The target is a YbjN domain-containing protein from Pseudomonadota.

Target sequence: MAIDLAEVSEFNDNALQVVERVVTAAKLQFEWFSSDDIAAEYKGRWGSYQLWFAVRKDVQVMHVSCGLDLHVSEAKFGDLYPLLAKINERLWLGHFDVWHEEGQPNWRHAVVFREGPVPNDQQISEIVGAAIDDCERYFPAFREVLQCGTDPDIALAAAITDTIGEA

Starting nanobody, numbered sequentially: QVQLQESGGGLVQAGGSLRLSCAASGRTIFIQRIGWFRQAPGTEREFVAAISWRGGNTYYADSVKGRFTISIDKAKNTVYLQMNSLKPEDTAVYYCAASVNPFDPDKYNYWGQGTQVTVSS

All structures and effects on binding described here are computed, and none has been tested by experiment.

## Trial 1: Two loops

What do R33N in the binder's CDR1 and N101F in its CDR3 do? The pair scores far below the starting design and yields no reliable pose. R33 forms salt bridges with target E101 and E102, and binder N101 hydrogen-bonds to target W52. Losing the positive charge or the polar amide could each be responsible.

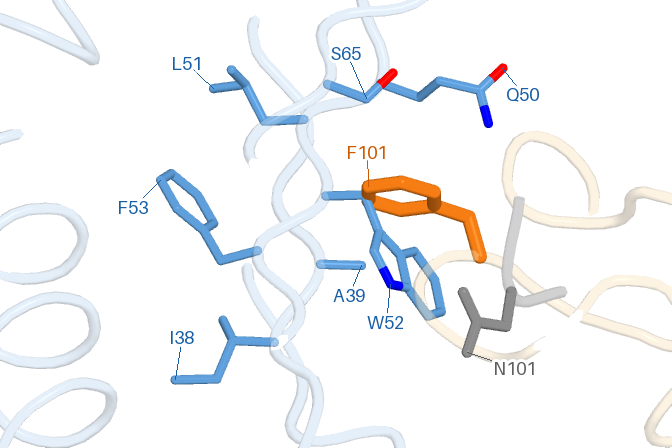
N101F, laid onto the earlier pose near target Q50 and W52, with the old side chain gray, the new one orange and target residues blue. Throughout, dashed lines are the polar contacts of just the one model drawn; the text counts only contacts that most of the models share.

## Trial 2: A hydroxyl in CDR2

How does G55S fare? It scores above the starting design and becomes the template for further substitutions. Serine keeps glycine's backbone hydrogen bond with target E102, packs against that residue and adds a hydrogen bond to the backbone of target E101. A small polar side chain seems to suit this spot.

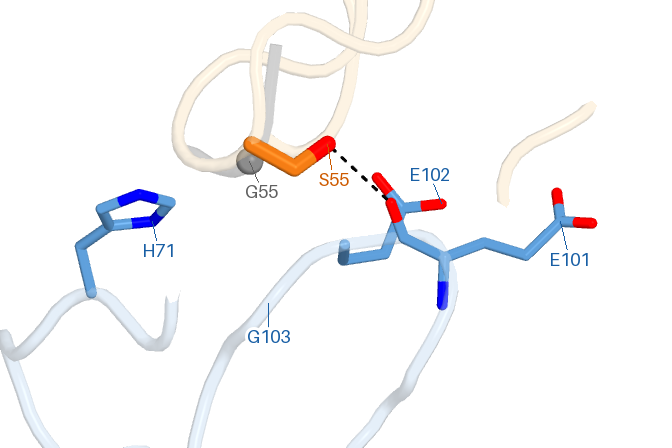
G55S beside target E101 and E102.

## Trial 3: Two leucines

What comes of I29L in CDR1 with F103L in CDR3? The score is about level, so the template stays. L29 trades packing on target S48 for E41 and Q50. Binder F103 touches target W52, A54, H63, S65 and W99, whereas the smaller leucine reaches only W52 and H63. An aromatic ring appears dispensable here, although gains elsewhere may mask a cost.

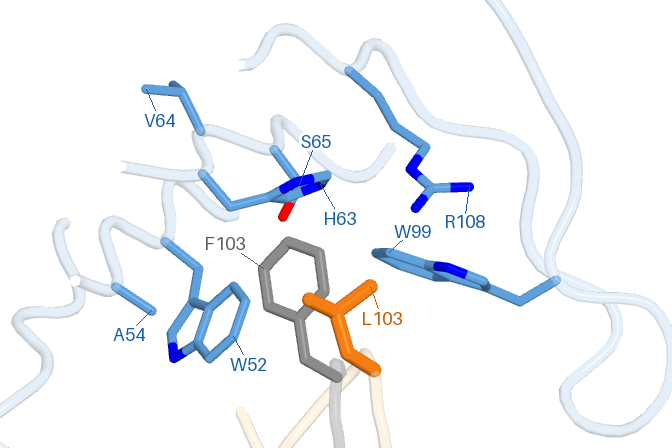
F103L among target W52, H63 and W99.

## Trial 4: Positions 30 and 55

How does F30M in CDR1 do alongside the reversion S55G? The calculation has no real preference, and the template is kept. Binder F30 lies against target A39, A40, E41 and Q50, while methionine touches only target F33. Glycine gives up serine's extra contacts. Binder Q32 gains a hydrogen bond to target Q104, but the contacts do not fully explain the tie.

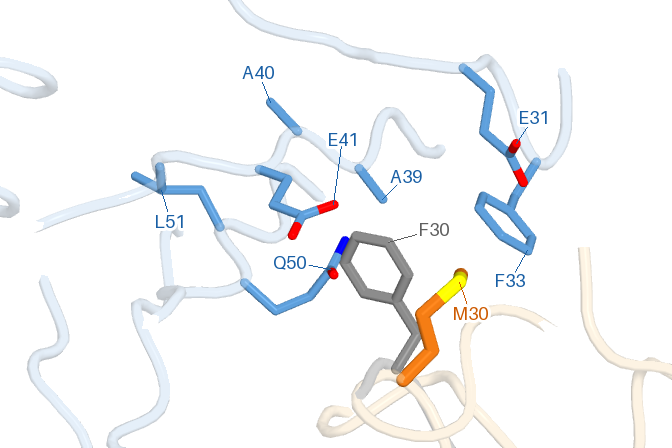
F30M near target F33, A39 and E41.

## Trial 5: The end of CDR3

What happens with N109Y and Y110H? They score much like the template and are not carried forward. Both positions still pack on target F33. Y109 gains a hydrogen bond to target D37, while H110 loses the one tyrosine makes to target E31, so the changes may cancel.

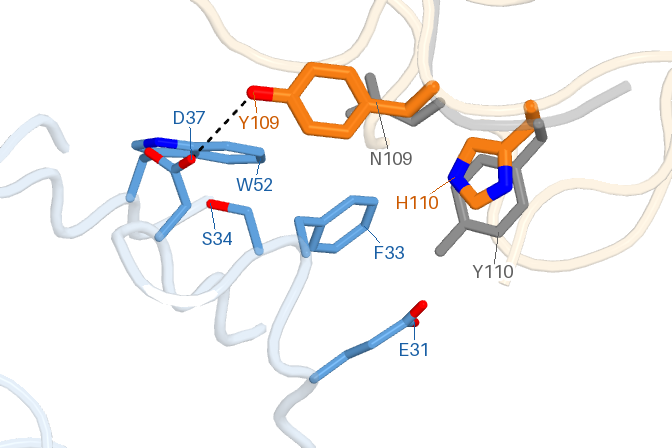
N109Y and Y110H near target E31, F33 and D37.

## Trial 6: Three polar side chains

What is the effect of R33Q with F103T and P105N in CDR3? The calculation strongly disfavors them and cannot place the binder with confidence. Glutamine cannot replace arginine's salt bridges with target E101 and E102, and threonine offers little surface to the patch around target W52 and W99. P105 only grazes target E102 but may stiffen the loop. No single substitution can be blamed.

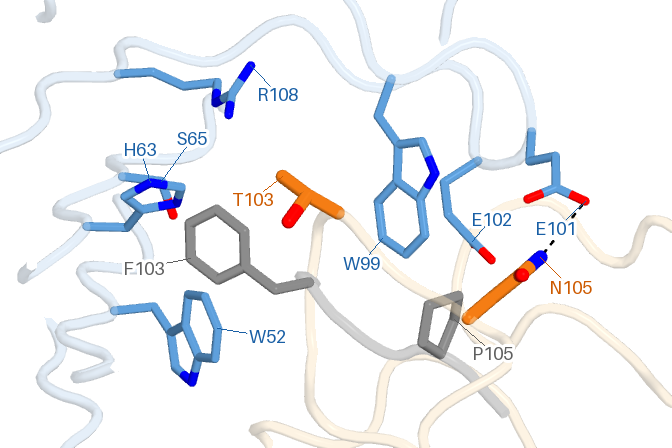
F103T and P105N near target W52, W99 and E102.

## Trial 7: Nonpolar residues in CDR3

How do V100A and F103M compare with the template? Together they score above it and replace it. A100 keeps valine's packing on target F33 but not on W52. M103 retains target W52, H63 and W99, letting go of A54 and S65. Meanwhile binder Q32 gains hydrogen bonds to target Q50 and Q104. A smaller residue and a more flexible one may let the loops settle better, though their contributions cannot be separated.

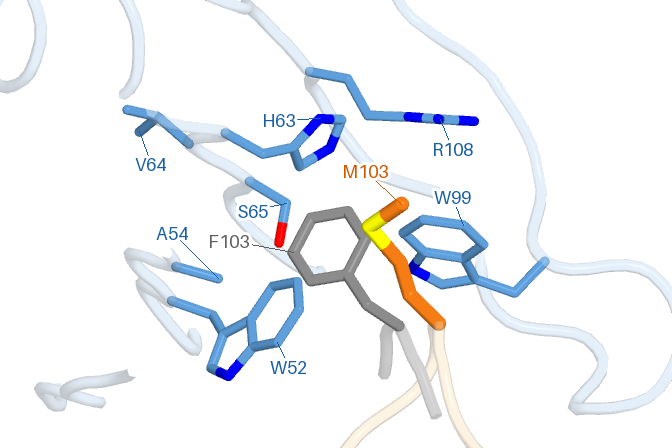
F103M among target W52, H63 and W99.

## Trial 8: A longer amide

What does N109Q do alone? The score hardly moves, and the template stands. Glutamine packs on target F33, which asparagine only brushes, but binder R33 loses its salt bridge to target E101, perhaps offsetting the gain.

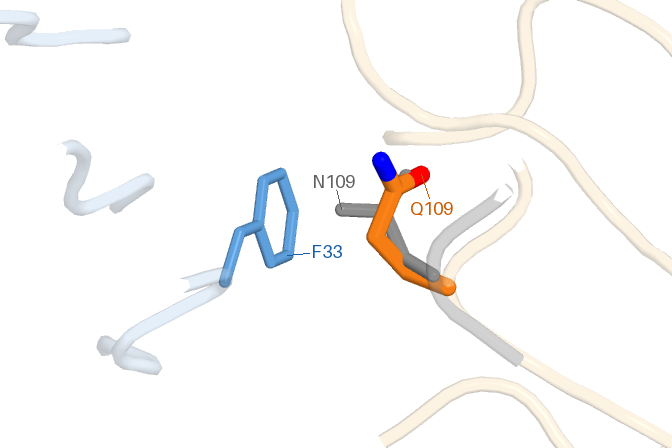
N109Q beside target F33.

## Trial 9: Two rings

How does Y59N in CDR2 fare with P102G in CDR3? This pair falls far below the template, with no dependable pose. Y59 hydrogen-bonds to target E101, and P102 packs against target W52 and W99. Asparagine has less reach than tyrosine, and glycine lacks proline's surface and rigidity, so either could matter.

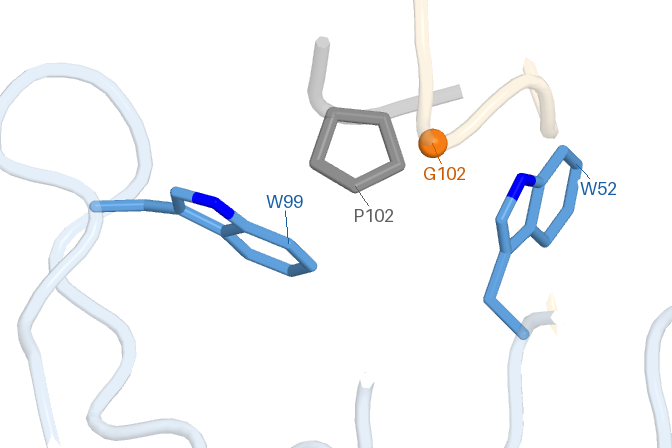
P102G beside target W52 and W99.

## Trial 10: Positions 29 and 57

What follows from I29V with N57P in CDR2? They are disfavored. V29 still packs on target E41 and exchanges D69 for S48. Proline has no hydrogen-bond donor, so N57's bond to the backbone of target E101 disappears, and binder S55 loses its bond there too. A loosened CDR2 is a plausible cause, though valine may contribute.

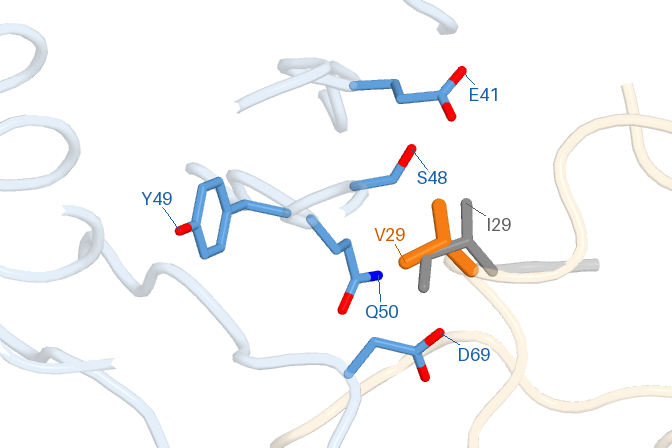
I29V near target E41, S48 and D69.

## Trial 11: An aromatic in CDR1

How does Q32Y score? It comes in below the template and is set aside. Glutamine hydrogen-bonds to target Q50 and Q104. Tyrosine keeps the Q50 bond and packs on target Q50 and W99, but loses Q104. Binder R33 and S55 also lose contacts around target E101 and E102, suggesting that the ring disturbs its neighbors in this setting.

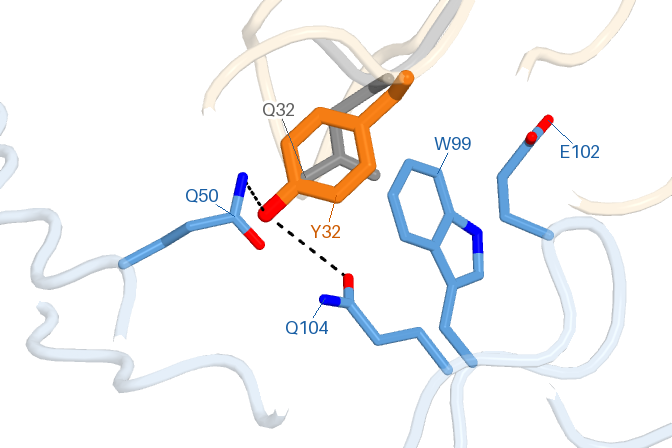
Q32Y among target Q50, W99 and Q104.

## Trial 12: CDR2 and CDR3 together

What do R54N, P102A and M103L bring? They are heavily disfavored, and the pose becomes uncertain. R54N removes a salt bridge with target D69, and P102A removes the ring that rests on target W52 and W99. Leucine at 103 was tolerated in trial 3, which makes the other two likelier causes.

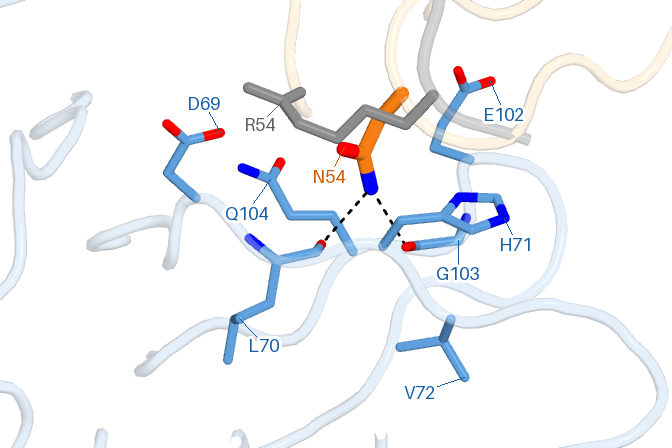
R54N near target D69 and Q104.

## Trial 13: Positions 109 and 110

What happens when N109Q is joined by Y110M? The calculation favors the pair, which becomes the template. Q109 packs on target F33 and hydrogen-bonds to D37. M110 stays on target F33 but gives up tyrosine's contacts with E31, while binder V2, in the framework, gains contacts with both. Since N109Q alone was neutral, methionine seems to make the difference, alone or with glutamine, perhaps by making room for V2.

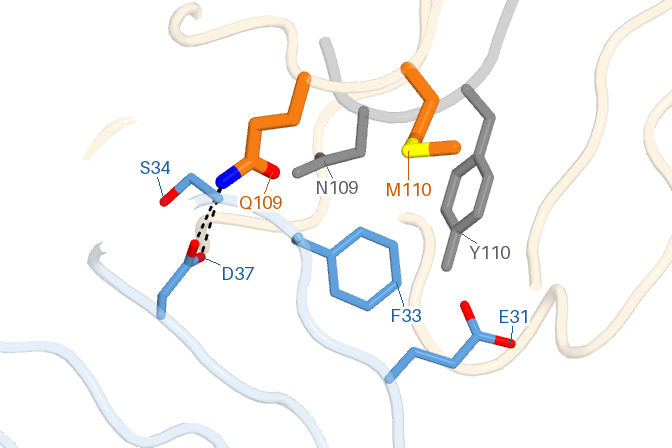
Y110M and N109Q near target E31, F33 and D37.

## Trial 14: CDR1 and CDR2 together

How does Q32Y fare with I34V in CDR1 and Y59W in CDR2? The three score above the template and are all carried forward. Q32 makes only glancing contacts in this template, whereas Y32 hydrogen-bonds to target Q50 and Q104 and packs on both, as well as W99 and E102. W59 packs on target E101, which Y59 only skims. V34 has no lasting target contact. Given trial 11, tyrosine's value seems to depend on its companions or on the altered template.

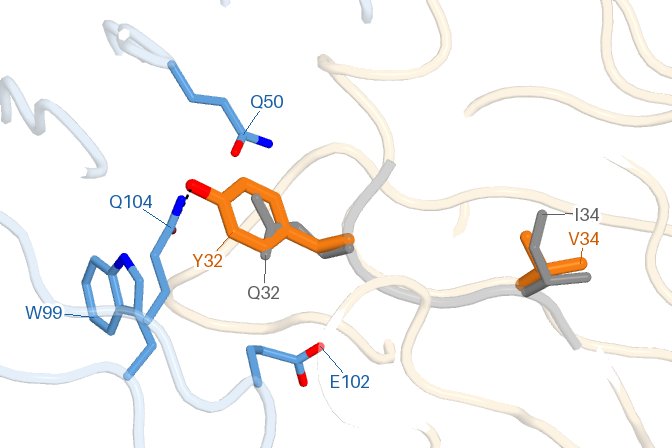
Q32Y and I34V, with target Q50, W99, E102 and Q104.

## Trial 15: A leucine and a charge

What is the result of F30L with A100E? They score far below the template and give no trustworthy pose. Binder F30 spreads across target F30, E31, F33, A39, A40 and E41, a surface leucine may cover less well. A100 sits on target F33 with its backbone hydrogen-bonded to W52, so glutamate could bury a charge among aromatic rings. Either explanation is possible.

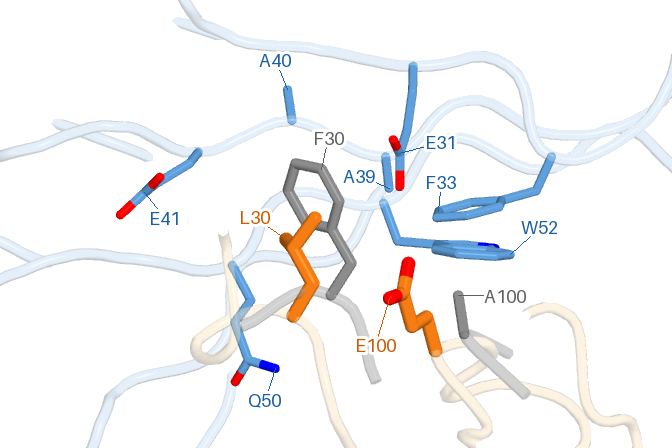
F30L and A100E near target F33, E41 and W52.

## Trial 16: Branched side chains

How do Y32L and P105I perform? The calculation strongly disfavors them, so the template is unchanged. Leucine cannot make tyrosine's hydrogen bonds to target Q50 and Q104, and touches only W99. I105 packs on target W99, whereas proline rests on E102. Lost polar contacts and a less constrained CDR3 may both contribute.

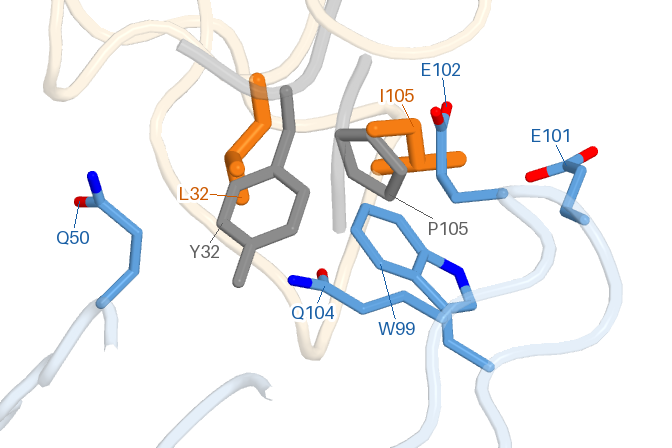
Y32L and P105I near target Q50, W99, E102 and Q104.

## What the predictions favor

The best design comes from trial 14 and carries Q32Y, I34V, G55S, Y59W, V100A, F103M, N109Q and Y110M. It scores far above the start, with a confidently modeled interface.

Final sequence: QVQLQESGGGLVQAGGSLRLSCAASGRTIFIYRVGWFRQAPGTEREFVAAISWRSGNTWYADSVKGRFTISIDKAKNTVYLQMNSLKPEDTAVYYCAASANPMDPDKYQMWGQGTQVTVSS

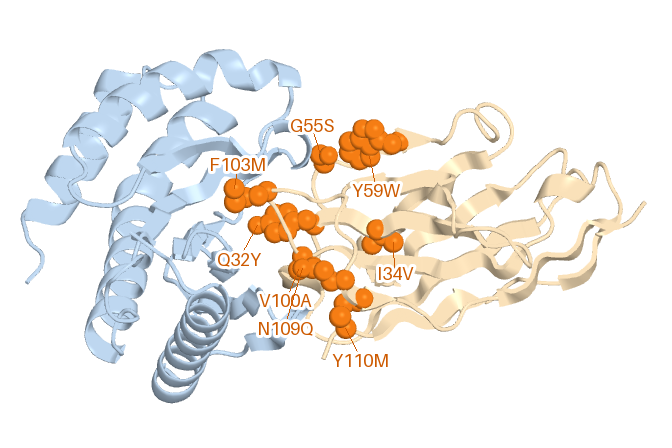
The final complex, with the target pale blue, the binder pale orange and side chains that differ from the start as orange spheres.

The predictions favor nonpolar cover for the target's aromatic residues: binder P102 and M103 on W52 and W99, and binder F30, A100 and M110 around F33. Bigger is not always better at positions 100 and 103.

The target's acidic residues are met by arginines, with binder R33 at E101 and E102 and binder R54 at D69. Small hydrogen-bond donors, binder S55 and N57, suit the backbone of target E101, with binder W59 packed alongside. Binder Q109 reaches target D37, and Y32 links target Q50 and Q104, though that tyrosine is favored only in combination.

The changes to avoid are neutral replacements for those arginines, loss of proline at binder 102 or 105, proline at 57, leucine at 32 and a charge at 100. Each was disfavored alongside other substitutions, so these cautions are inferences.